The target was a nuclear transport factor 2 family protein from Streptomyces.

Target sequence: MGRNTETLQRFLALIESGAIEEALRLMDPEVVIHEAESLPYSGDFHGPEGFIRLAETVFGLATLSLSDVRLLEDGDTVISRSKAKFTARATGRVLETEVVELYTFRDARIIEIDAFYKDTHAVVEILRP

Starting minibinder: MDPEELIREIAEEYREARERGEGSRATRQELFGDAREEIRRRFKGDPELTRRAIREVFRILFR

Modelled complex:
């Protein structure tokens, strides 16, 4: 198992446990997170502070849990494929879908996260008030 | 009351709620949503104070 895969496993475990501030230490200060353009939280989020802004936005709209996480390492990138469960705060509606995320590493820290959704339309619809 | 003190008091109340509610990931996210709604109501009309309070509660809940 490569060092980057081990780091990502730690990152994801910290996020799942709710220890987000600790998870930030595994990020490069210049990290960029790319979210799909149609989402209410779309765009590019810069730095660990950008990651917090993303999380604040998402958790203001829904609760989110990931399961069945599978990792594939290719060079400096680790690909995460997972099941995602969104529960919309406004309506209580639930969506189960799949997400792929590409985590690029530099010096054993995350420098880029690129998120792809199996069904971006469904996410937009579940988060509609 | 000093705005910074008020922010800290709200954050402490939610930290205590997290501890009473166990500290599961779902509980933290639910508490954050509740806190955000309360803060937005309480500081309506003051976007900077609202943003600061939300960030402080986020940091406390996801420490």

Every structure and binding outcome here was predicted computationally, not measured.

## Round 1: R25K, D34L

Binder R25 had salt-bridged target E16, lain against S65 and hydrogen-bonded to the E16 and L64 backbones, while binder D34 paired with target R89. Predicted affinity fell sharply against the starting design, the first reference. No reliable pose emerged. Lysine probably could not reproduce arginine's spread of hydrogen bonds, and leucine could not pair with a charge.

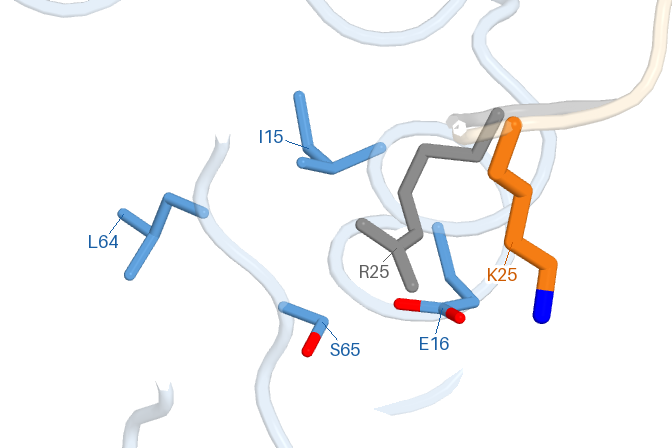
R25K overlaid on the earlier pose near target E16, L64 and S65, with the old side chain gray, the new one orange and target residues blue. Each close-up shows one of several predicted models, with close polar atoms joined by dashes; the text counts only contacts that most of the models share.

## Round 2: F58L, F62Y

Binder F58 had rested on target I20, I52, A55, E56 and F59, and binder F62 on G18, I20 and F59. The pair seemed to hurt predicted binding badly, leaving no convincing complex. Leucine may have underfilled this largely hydrophobic patch, or tyrosine's hydroxyl may have fitted poorly.

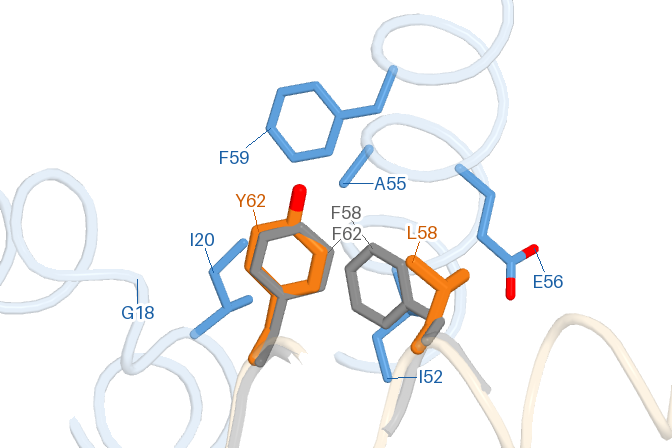
F58L and F62Y overlaid on the earlier pose near target I20, I52 and F59.

## Round 3: R36M, F58L, F62L

Both phenylalanines changed again, along with binder R36, which had leaned on target G60. The computed verdict was a large loss, with the binder's placement uncertain. Leucine kept the hydrophobic character, so ring size and shape may have mattered, though R36M could also have contributed.

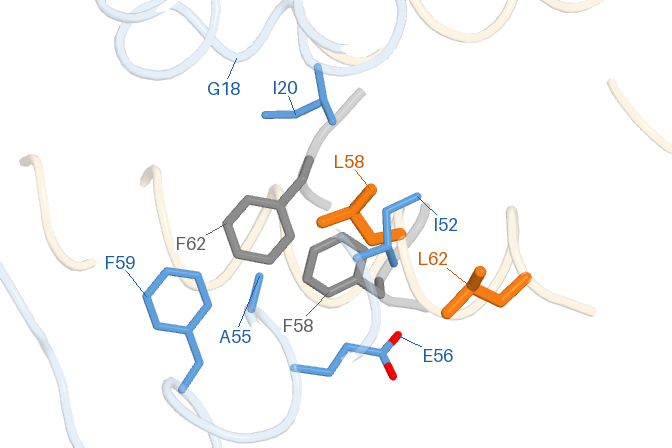
F58L and F62L near target G18, I20, I52 and F59.

## Round 4: A11R, R59K

Binder A11, in the first helix, had no stable target contact, while binder R59 lay against target E21 and salt-bridged it. The variant looked like a worse binder than the reference in the prediction. R11 made no lasting contact either, and K59 only grazed E21. Binder R28 gained a hydrogen bond to the target S17 backbone, but apparently that did not offset the weakened E21 contact.

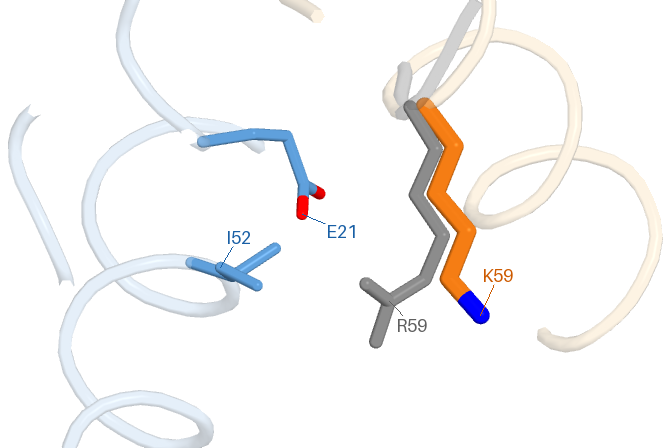
R59K beside target E21 and I52.

## Round 5: G33K, R59E

Binder G33 had hydrogen-bonded through its backbone to target R89, and R59 had paired with target E21. With these substitutions, the binder was expected to bind much less strongly. It found no dependable pose, plausibly because both new side chains faced like charges, and lysine added bulk where there had been none.

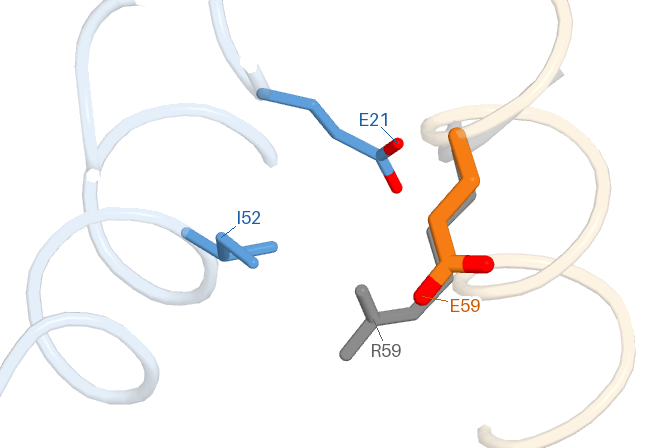
R59E overlaid on the earlier pose beside target E21 and I52.

## Round 6: R25Y, D34N, F58H

Binder R25 had held target E16 and L64, D34 had paired with target R89, and F58 had covered the patch around target I20 and I52. Modelled affinity decreased steeply, and the docking was unresolved. Polar histidine on a hydrophobic surface was a likely culprit, but both charge pairs were also removed.

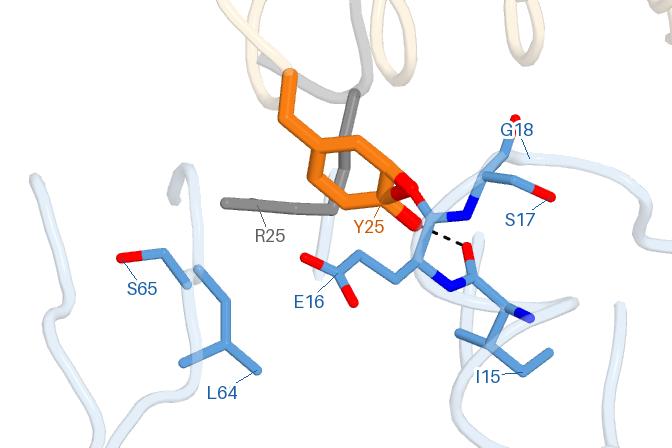
R25Y near target I15, E16, G18 and L64.

## Round 7: R25F, R59Y, R63Q

Binder R25 and R59 had salt-bridged target E16 and E21 respectively, while the terminal R63 only brushed target G18, A19 and E21. Together, the substitutions seemed to help predicted binding, and this variant became the reference.

F25 settled against target I15, E16, G18 and F59, and Y59 against target E21 and I52. Q63 remained peripheral, and binder R28 stopped packing against target G18. Covering nonpolar surface with rings probably outweighed the lost salt bridges, although no substitution was tested alone.

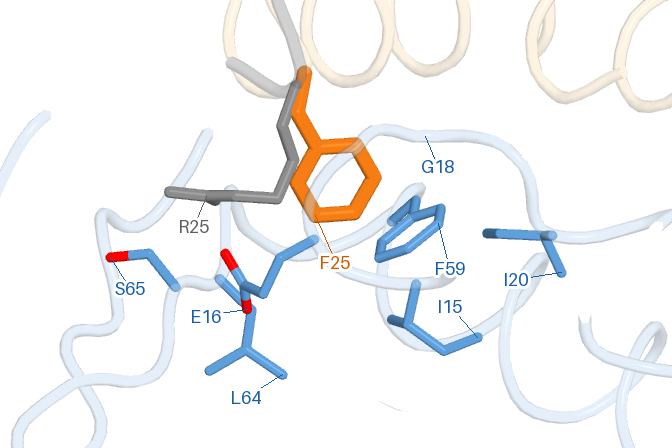
R25F near target I15, E16, G18 and F59.

## Round 8: E30D, E37H, Q63L

In the new reference, binder E30's backbone and E37's carboxylate had both engaged target R89, while Q63 skimmed target G18, A19 and E21. The prediction came back as a large loss.

D30 only grazed target T63, and H37 had no lasting contact. L63 reached target I20, E21 and I52, but binder F58 lost I20 and Y59 lost E21, suggesting that leucine crowded its neighbors. R89's backbone partner shifted from binder G33 to Q29, and binder R28 returned to target G18.

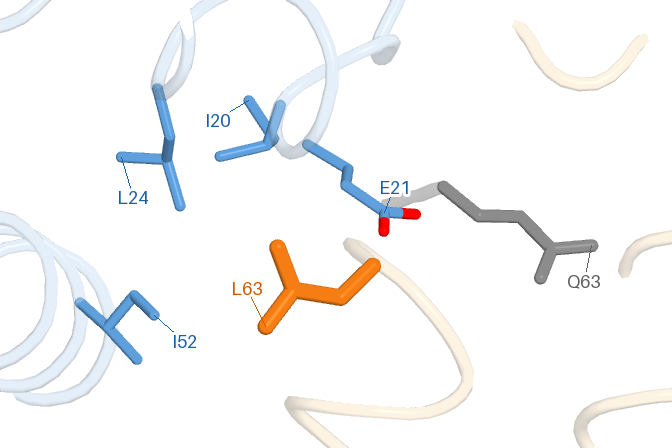
Q63L near target I20, E21, L24 and I52.

## Round 9: F32V, L61I, F62L

Binder F32 had lain against target E56 and F59, L61 had barely reached target G18, and F62 had covered G18, I20 and F59. The modelled variant looked far worse than the reference and had no trustworthy pose. Shrinking both rings probably left target F59 poorly enclosed.

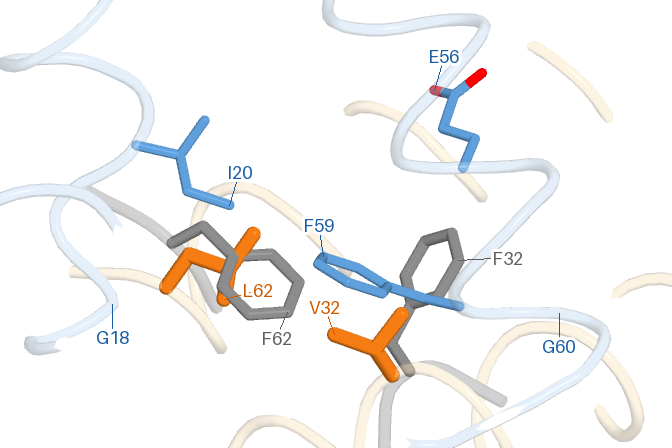
F62L and F32V overlaid on the earlier pose near target I20, E56 and F59.

## Round 10: E30N, F32V

Binder E30 had bonded to target R89 through its backbone, and F32 had contacted target E56 and F59. Edited this way, the binder was predicted to bind far more weakly. No clear arrangement was found. Asparagine could in principle keep a backbone bond, so suspicion fell on valine, which is short and a poor helix former.

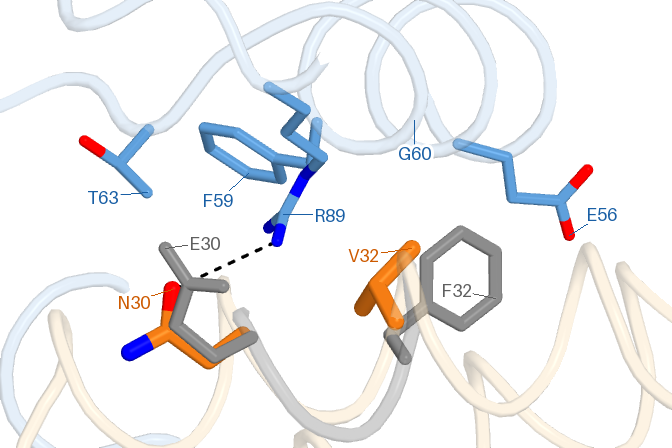
F32V and E30N near target E56, F59 and R89.

## Round 11: E30Y, F58Y

Binder E30 had sat by target R89, and F58 amid target I20, I52, A55 and F59. Predicted affinity dropped heavily, without a credible complex. A hydroxyl may have been unwelcome in F58's nonpolar site, though the bulky Y30 could equally have interfered.

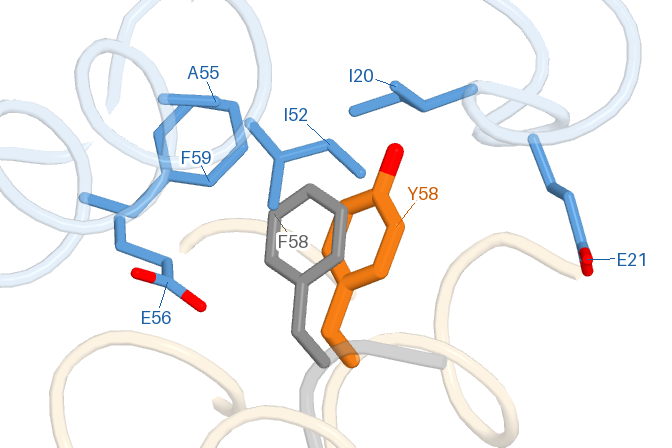
F58Y overlaid on the earlier pose near target I20, I52, A55 and F59.

## Round 12: F25H, G33W

Binder F25 had covered target I15, E16, G18 and F59, and G33 had approached target R89 closely. These substitutions seemed very harmful to computed binding, and the pose became uncertain. Histidine offered less hydrophobic cover, and tryptophan probably needed more room than position 33 had.

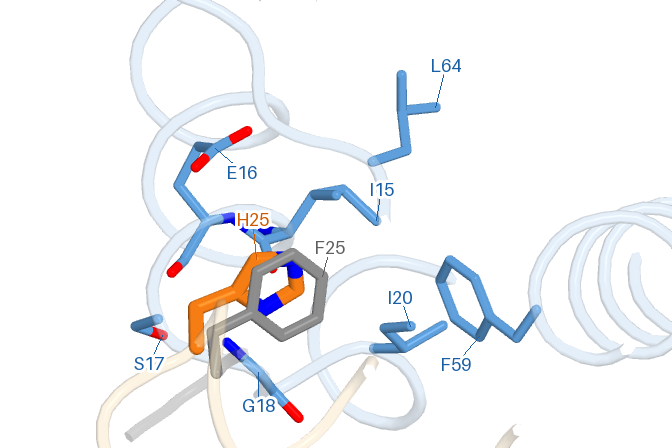
F25H overlaid on the earlier pose near target I15, E16, G18 and F59.

## Round 13: E30D, G33A

Both binder residues had made backbone hydrogen bonds to target R89. The predicted verdict was about neutral, and the reference stayed.

D30 salt-bridged R89 and hydrogen-bonded to target T63, while A33 touched R89 and binder Q29's backbone bonded to it. Binder D34 and E37 lost their R89 salt bridges, and R28 replaced F25 against target G18. R89 apparently traded partners at little net cost. This also hinted that E30D was not the main problem in round 8.

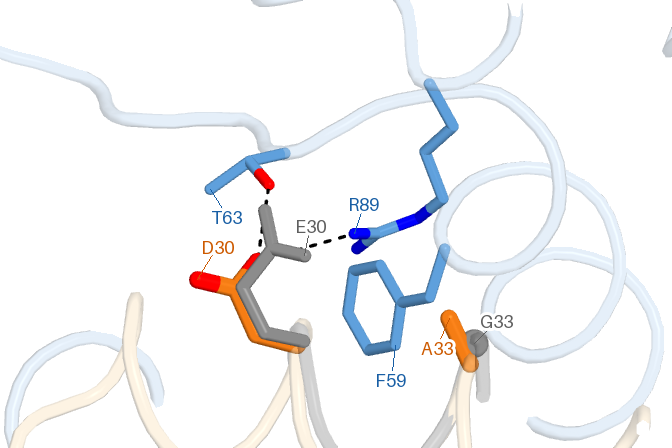
E30D and G33A near target F59, T63 and R89.

## Round 14: S24T, R36K

Binder S24, in a loop, had no persistent target contact, and R36 had rested on target G60. The variant looked like a better binder than the reference in the model, and replaced it. T24 still made no stable contact, while K36 hydrogen-bonded to the target E56 backbone. That bond may have explained the gain, though an indirect effect of threonine remained possible.

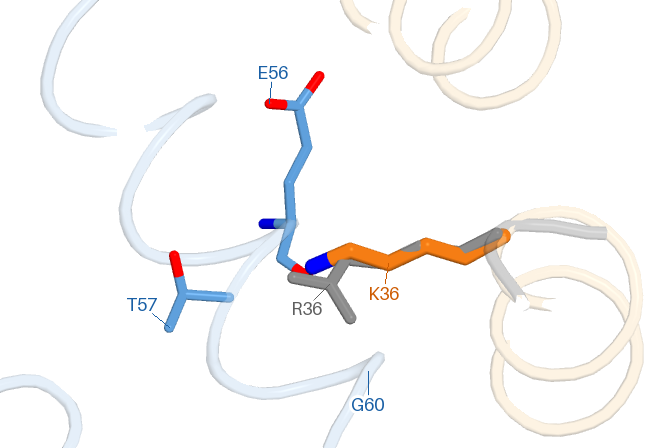
R36K near target E56, T57 and G60.

## Round 15: Y14A, R18V

Neither of these first-helix binder residues had touched the target consistently. With both substituted, the binder was expected to bind less strongly. The new residues made no stable contacts either, so the interface did not explain the loss. The binder's own fold may have been less well supported.

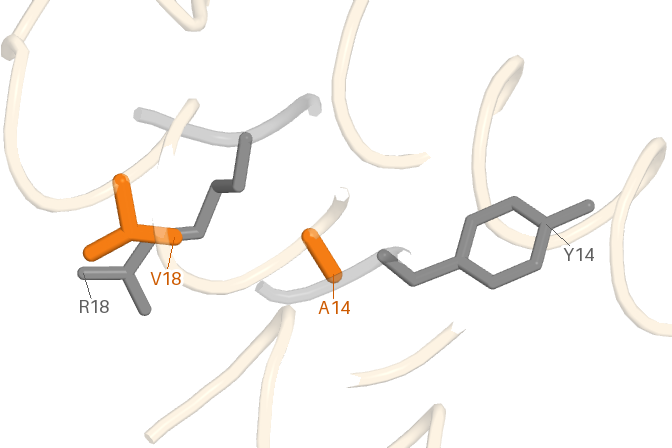
Y14A and R18V, with no target residue close enough to be drawn.

## Round 16: L61M, F62V

Binder L61 had skimmed target G18. F62 had covered target G18, I20 and F59, its backbone hydrogen-bonding to those of I20 and E21. Computed affinity decreased greatly, with no well-defined pose. Valine probably left a gap and may have disturbed those backbone bonds, although L61M was not tested separately.

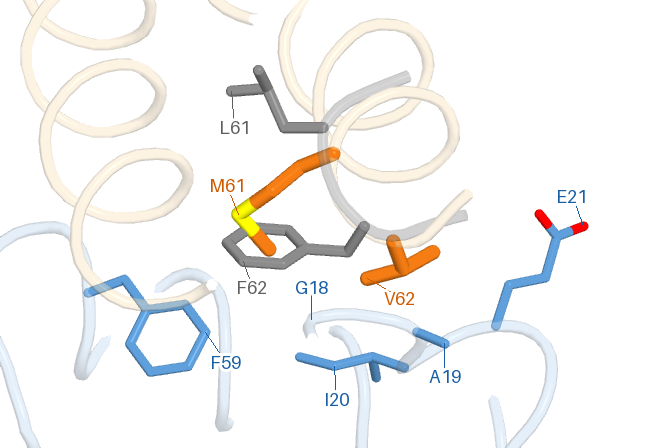
F62V and L61M overlaid on the earlier pose near target G18, I20, E21 and F59.

## What the predictions favored

The best design came from round 14. It carried S24T, R25F, R36K, R59Y and R63Q, had a confidently modelled interface, and was predicted to bind better than the start.

Final sequence: MDPEELIREIAEEYREARERGEGTFATRQELFGDAKEEIRRRFKGDPELTRRAIREVFYILFQ

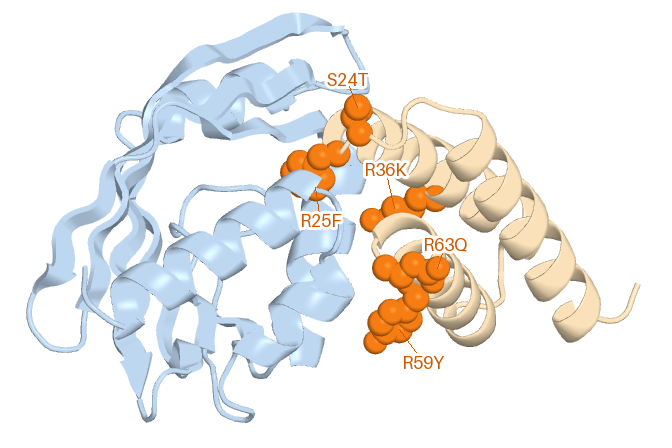
The final complex, with the target pale blue, the binder pale orange and side chains that differ from the start as orange spheres.

Since substitutions always came in groups, preferences at single positions remained inferences. The predictions favored aromatic cover of target I15, I20, I52, A55 and F59, supplied by binder F25, F32, F58, F62 and Y59. Every variant that replaced one of those phenylalanines fared much worse.

Polar contacts surrounded this core. Binder R28, Q29 and K36 bonded to the backbones of target G18, L64 and E56, and binder R55 paired with target E49 and E56. Target R89 appeared to prefer nearby acids, at binder positions 34 and 37 or at 30, with glycine or alanine at 33.

The predictions argued against smaller or more polar replacements for the core phenylalanines, bulk at binder position 33, an acid facing target E21, and possibly leucine at the binder's C-terminus. Even the first helix, away from the interface, was not free to change.